Q: The target is a bacterial ubiquinone biosynthesis O-methyltransferase: MLTSGIKRSLKKVIYTGNKCYCPICETSLRQFYPAGIVPRENARCPVCGSLERHRMIWLYLNHETDLFVSRQKKMLHIAPESFFTDKLSKCSYIEYLSADIINPAAMVKMDITDIKYPDNSFDVIYCSHVLEHVPDDQTAMKELARVLSPKGWAILQVPIDTDQTFEDPTITDPQERERLFGQSDHVRVYGLDYKDRLEAAGFQVKVVPYLAQFDVSDKHRYGLGIDRDDIYFCQLR

The starting nanobody, numbered sequentially along its chain, is: QVQLQESGGGLVQPGGSLRLSCAASGTTSTKFINGWYRQAPGKERELVASIARSGRELYAESVEGRFTISRDNVKNTLYLQMNSLKPEDTAMYYCRDAVGNSWGQGTQVTVSS

Predicted starting complex, target first:
Amino acid sequence: MLTSGIKRSLKKVIYTGNKCYCPICETSLRQFYPAGIVPRENARCPVCGSLERHRMIWLYLNHETDLFVSRQKKMLHIAPESFFTDKLSKCSYIEYLSADIINPAAMVKMDITDIKYPDNSFDVIYCSHVLEHVPDDQTAMKELARVLSPKGWAILQVPIDTDQTFEDPTITDPQERERLFGQSDHVRVYGLDYKDRLEAAGFQVKVVPYLAQFDVSDKHRYGLGIDRDDIYFCQLR
Amino acid sequence: QVQLQESGGGLVQPGGSLRLSCAASGTTSTKFINGWYRQAPGKERELVASIARSGRELYAESVEGRFTISRDNVKNTLYLQMNSLKPEDTAMYYCRDAVGNSWGQGTQVTVSS
């Protein structure tokens, strides 16, 4: 009979190697593992559970933003991933707040269409794979812009799967949503016009094809994915 | 993987200058080496300067205007020019490969009268 701490130590021994490296949990790995409904190779970290998009974002946060510069800042993290929370909550210069509408592991319960914080409350906002679940995404975007400080920034990620956003608010049945939007709890499929929707809410948006900066060997070693996954870096106008 | 070696530290009087170097070797270029960290005794390691792959420079508030980070991809070297040094800048200085989680051994900077 093994405790959870001993099981994690045994898993690290099993998965340790020198061919791959997870930059989030800082573990040298034999390989990353498949993930997703249609399995993607080189995707899941077997130690921390992160996916390729999480590692790509983490590298961007470290390389291209001031998040980890030693300067006091307030951060709002919507729908927090545990492997990010573990790192961010330990930074003495980050006043870290995690929020979710359902998940009790978040520090506060929050509906992003009605954020109970004053204007300009946060220097950094990170929100990934949330807005495709929100029926009134324009109100959510305006609230995120309202609570972002004038010199702050936000990264607001969604899956982009088409040329133009497809949504139909009259479709509420989960099986119809899965057929039309790809998942039973999605209310839309975002398209390339996602930037325009963010700008309509008050953001100035930089679309960053960050993954293109890595060669194939680095993408494999760090499990960053193969195809485009643009980063939506947002600031107030 | 990437091997990192810091140099250029030393003892300097307040108001003085030092230039730190971080030489990288191995299979990966310095394009993944992005930042200078420092750690004073009893304090946590802090990022004081970083340089994005795009060339954008980012600084902690305590060093802005005094420190300048730069990178030479031909020499595979990251630099930190430190001017107007103060006693509170006394620390062990490290560079880091953020992708590979590699640290150098550090170089000591001591600012005292």

A: Every structure and binding outcome here is a prediction, not a measurement.

Q: Would A52K, in the binder's CDR2, tighten or loosen the grip on the target?

A: The starting design has no reliable placement, so its contacts are unknown. The mutation likely does neither: predicted binding is about the same, and it is dropped. Lys52 rests against target His63 and Glu64 and hydrogen-bonds to the backbone of His63 and Thr65, without evident benefit.

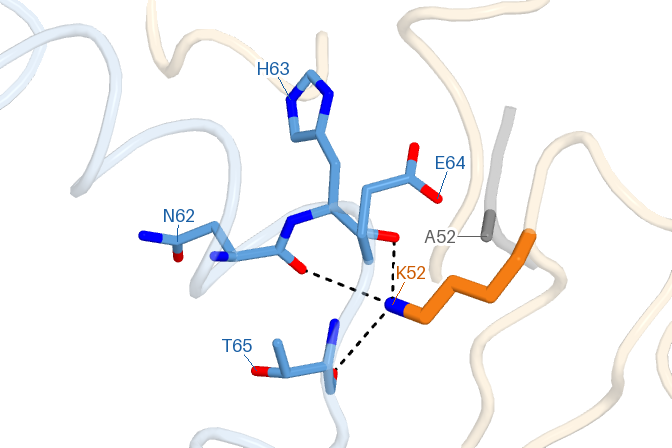
A52K, with the old side chain in gray, the new in orange, and target Asn62, His63, Glu64 and Thr65 in blue. These views use one predicted model apiece and draw its polar contacts as dashes; the text follows the consensus of the predictions, so the two can differ.

Q: How would I51L/R56S/Y59F/R96K, spanning CDR2 and CDR3, change the binder's engagement?

A: It weakens predicted engagement. The variant has no dependable position on the target to explain why.

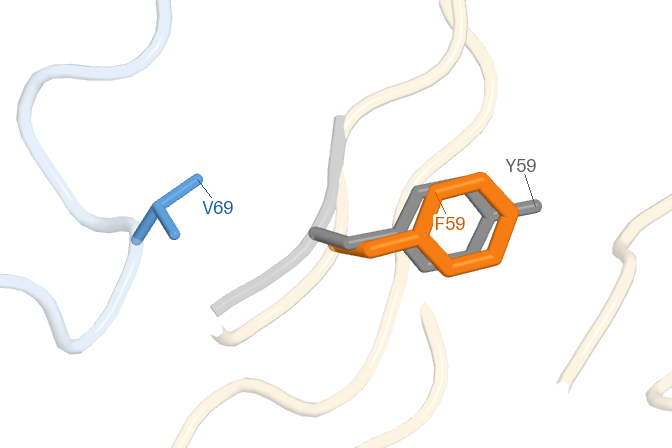
Y59F beside target Val69.

Q: Is T28I/A52Y/L58R/V99F, touching all three CDRs, predicted to strengthen or weaken binding?

A: Predicted to weaken it. Two new aromatic rings add bulk, but with the placement uncertain, no single mutation can be blamed.

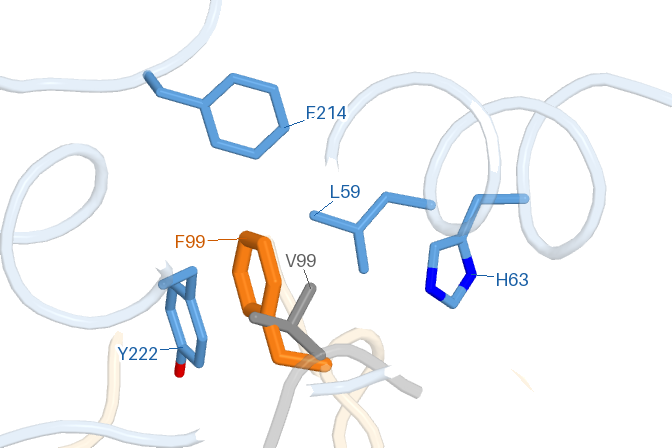
V99F with target Leu59, His63, Phe214 and Tyr222.

Q: What does A52S/V99L, in CDR2 and CDR3, do to binding?

A: It weakens predicted binding. The extra hydroxyl and longer aliphatic side chain leave the binder's position unresolved.

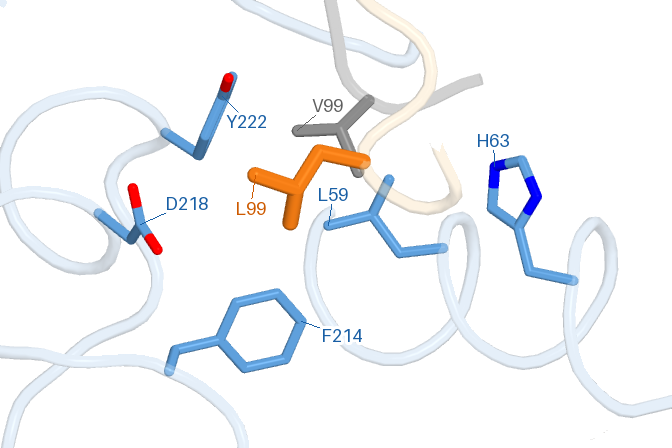
V99L near target Leu59, Phe214 and Tyr222.

Q: Would G100T, in CDR3, tighten or loosen the grip?

A: Loosen it, the prediction says. Threonine may restrict a loop that glycine keeps flexible, though there are no trustworthy contacts to check.

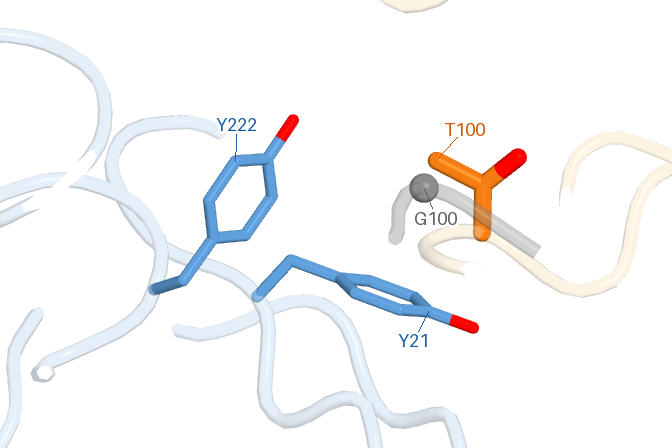
G100T with target Tyr21 and Tyr222.

Q: How would K31H/S50G/V99T/N101R, across all three CDRs, change engagement?

A: It weakens modelled engagement, again with no clear binding geometry to supply a reason.

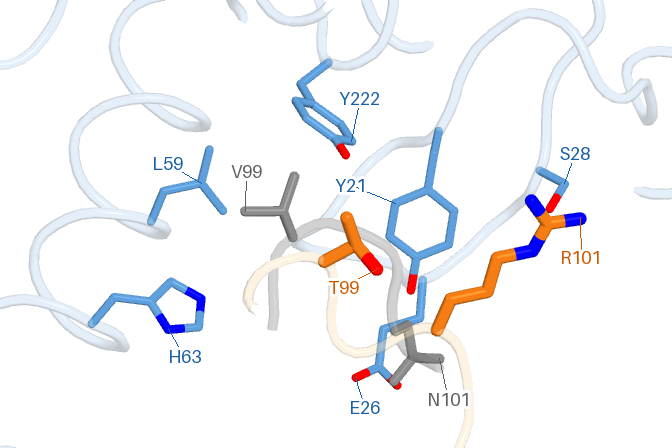
V99T/N101R with target Tyr21, Glu26, Leu59 and Tyr222.

Q: Is F32K/V99I, in CDR1 and CDR3, predicted to strengthen or weaken binding?

A: Neither; predicted binding stays about the same, and the placement stays uncertain. The pair is not kept.

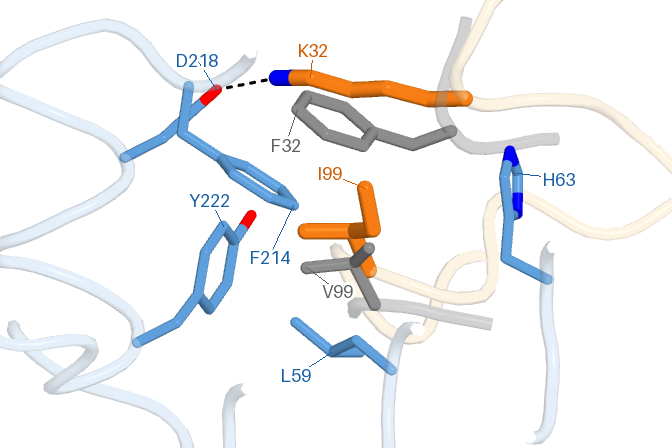
F32K/V99I near target Phe214, Asp218 and Tyr222.

Q: What does F32R, trading a CDR1 ring for a positive charge, do to binding?

A: It weakens computed binding, for no visible structural reason. The starting sequence remains the best design so far.

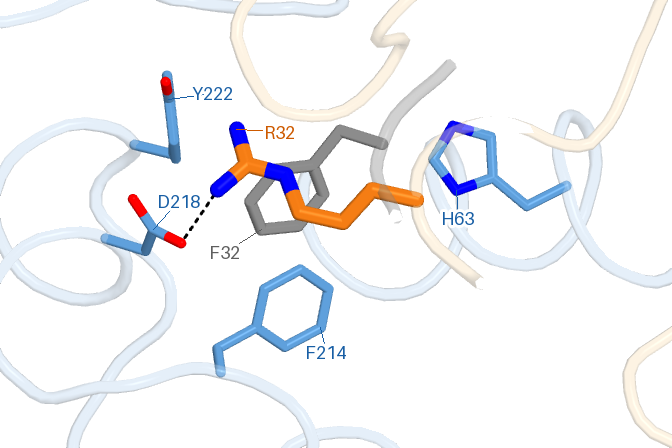
F32R with target His63, Phe214, Asp218 and Tyr222.

Q: Would S50L/A98R, enlarging small residues in CDR2 and CDR3, tighten or loosen the grip?

A: Tighten it greatly, by prediction, making this the best design so far. The binder now has a defined position: Leu50 lies against target His63 and Val69, and Arg98 against target His63 and Phe214. The longer side chains probably anchor it around His63, though their separate shares are unknown.

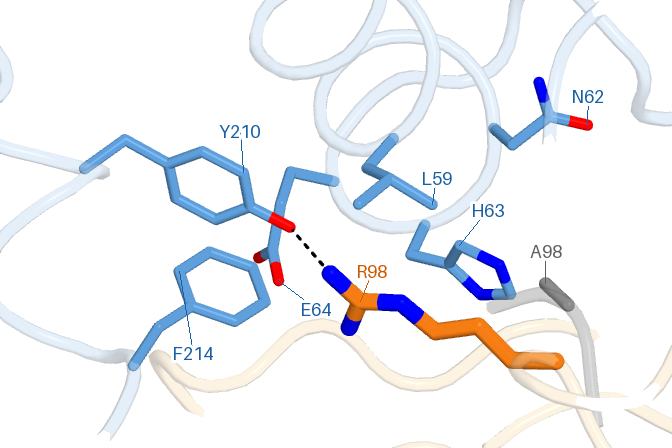
A98R with target Asn62, His63 and Phe214.

Q: In this new background, binder Phe32 leans on target Phe214. How would F32R change engagement here?

A: It weakens predicted engagement, so Phe32 stays. Arg32 hydrogen-bonds to target Tyr222, but the Phe214 contact goes, as does binder Asn34's hydrogen bond to target His63. A polar link seems a poor trade for aromatic packing.

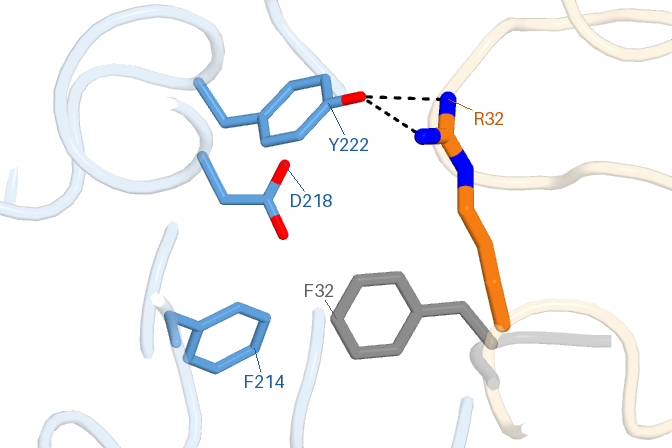
F32R beside target Phe214, Asp218 and Tyr222.

Q: Binder Tyr59, in CDR2, hydrogen-bonds through its backbone to target Arg71. Is Y59N predicted to strengthen or weaken binding?

A: Predicted to strengthen it, and it joins the best design so far. Asn59 makes the same backbone bond, so the contacts don't explain the gain.

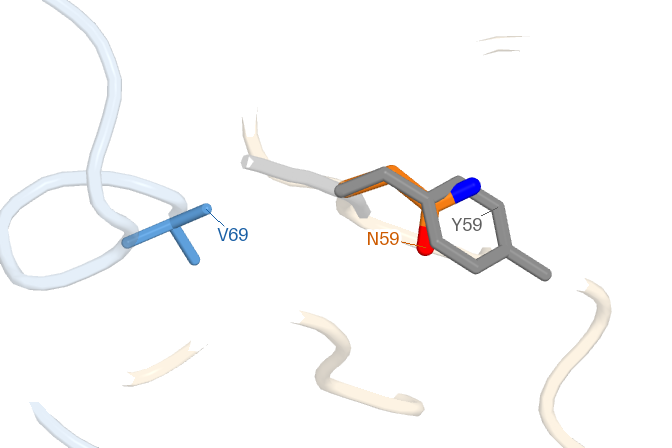
Y59N next to target Val69.

Q: Binder Lys31 touches target Phe214 and forms a salt bridge with Asp218, while binder Leu50 meets target His63 and Val69. Binder Arg53, in CDR2, contacts and hydrogen-bonds to target Glu64 and Gln213, and binder Val99 touches target Tyr222. What does K31P/L50D/R53F/V99L do to binding?

A: It sharply weakens predicted binding and is discarded. The binder no longer settles reliably anywhere. A carboxylate beside hydrophobic target Val69 and the loss of the salt bridge are plausible causes, but neither is isolated.

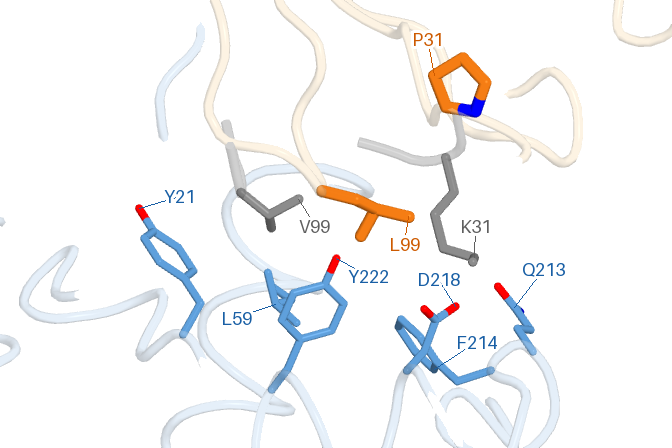
K31P/V99L laid onto the earlier design's pose, with target Leu59, Phe214, Asp218 and Tyr222.

Q: Binder Phe32 now nestles against target Leu59, His63 and Phe214, and binder Leu58, in CDR2, against target Thr65 and Asp66. With binder Leu50 and Arg53 placed as before, would F32R/L50S/R53I/L58N tighten or loosen the grip?

A: Loosen it greatly, in the model, so none is kept. Arg32 gains a salt bridge to target Asp218 and a hydrogen bond to Tyr222, but Ser50 only grazes target Val69. Ile53 contacts target Glu64, Tyr210 and Gln213 without the Gln213 hydrogen bond, and Asn58 retains only target Asp66. Binder Arg98 also loses its bonds to target Tyr21 and Glu26. The lost packing and CDR3 links probably outweigh the gains.

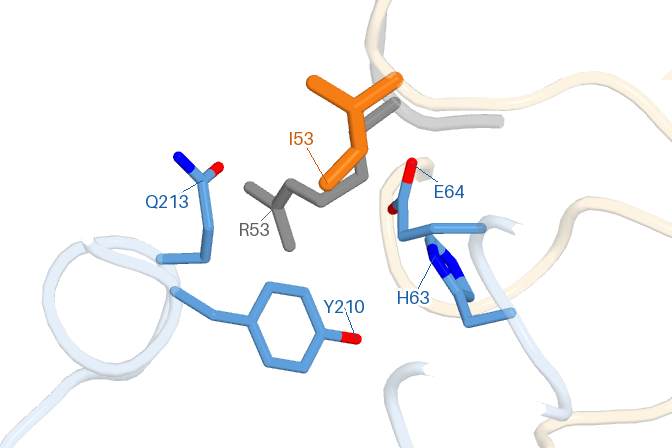
R53I among target His63, Glu64, Tyr210 and Gln213.

Q: Binder Asn34, in CDR1, hydrogen-bonds to both the backbone and side chain of target His63, which binder Leu50 also touches. How would N34Y/L50H change engagement?

A: It severely weakens predicted engagement and is dropped. Tyr34 sits against target His63 with neither hydrogen bond, and His50 merely brushes target Asn62, His63 and Val69. Binder Phe32 loses its hold on target His63 and Phe214, suggesting that the new rings disrupt a close fit.

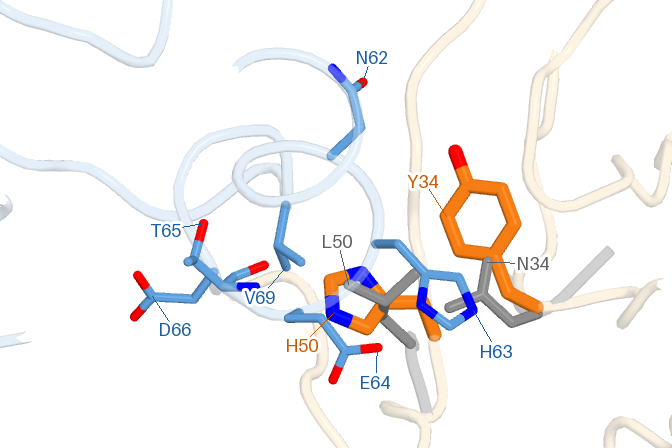
N34Y/L50H with target Asn62, His63 and Val69.

Q: Binder Leu58 contacts target Thr65 and Asp66, and binder Asn59's backbone bonds to target Arg71. In CDR3, Val99 touches target Tyr222, while Gly100 has no lasting contact. Is L58F/N59Y/V99L/G100K predicted to strengthen or weaken binding?

A: Predicted to strengthen it, giving a new best design so far. Phe58 and the restored Tyr59 keep the same partners. Leu99 reaches target Leu59 as well as Tyr222, which binder Lys100 skims, while binder Glu61 loses contact with target Arg71. Fuller hydrophobic packing may help, but the gain belongs to the four mutations together.

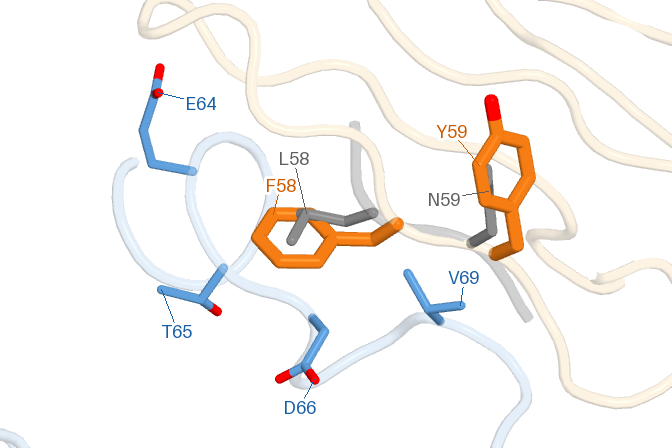
L58F/N59Y with target Thr65, Asp66 and Val69.

Q: Binder Asn34 still hydrogen-bonds to target His63, and binder Ala52 sits against target Glu64. In CDR3, Arg96 forms a salt bridge with target Glu26, while Leu99 covers target Leu59 and Tyr222. What does N34I/A52Q/R96Y/L99G do to binding?

A: It greatly weakens predicted binding, so the best design so far stands. The variant cannot be placed with any certainty. Isoleucine lacks asparagine's hydrogen-bonding amide, tyrosine lacks arginine's charge, and glycine has no side chain to pack. Any of these losses could contribute, as could the added bulk at 52, but this trial doesn't separate them.

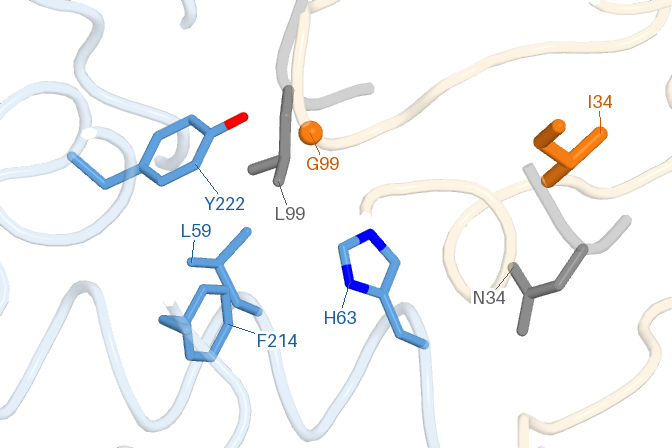
N34I/L99G with target Leu59, His63, Phe214 and Tyr222.

Q: Which design comes out best overall?

A: The one from the L58F/N59Y/V99L/G100K trial. It differs from the start by S50L/L58F/A98R/V99L/G100K and is predicted to bind far better, with a confidently modelled interface: QVQLQESGGGLVQPGGSLRLSCAASGTTSTKFINGWYRQAPGKERELVALIARSGREFYAESVEGRFTISRDNVKNTLYLQMNSLKPEDTAMYYCRDRLKNSWGQGTQVTVSS

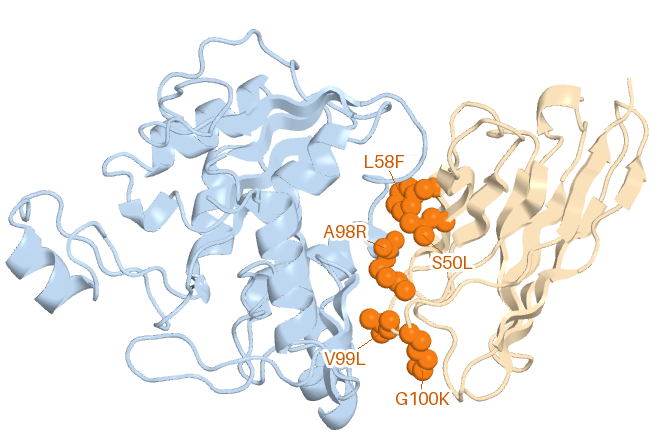
The final complex, with the target pale blue, the binder pale orange and side chains that differ from the start as orange spheres.

Q: What does this target want from a binder?

A: The predictions favor surrounding target His63, on a helix, with an aromatic Phe32, a compact hydrogen-bonding Asn34, an aliphatic Leu50 and a long, positive Arg98. The last two arrive together in the largest gain. Binder Arg96 and Arg98 both pair with target Glu26, and hydrophobic Leu99 covers target Leu59 and Tyr222, although V99L also appears in losing combinations.

Alongside, binder Arg53 hydrogen-bonds to target Glu64 and Gln213, and binder Phe58 lies on target Thr65 and Asp66. The framework holds more of that loop: binder Leu47 meets target Phe68 and Val69, binder Glu46 bonds to target Ser70, and the binder's own Glu64 pairs with target Arg71.

The clearest thing to avoid is arginine at binder position 32, which lowers predicted binding in two backgrounds. The predictions also disfavor polar residues at 50, bulkier or nonpolar ones at 34, and hydrophobic replacements at 53, though that evidence comes only from combined mutations.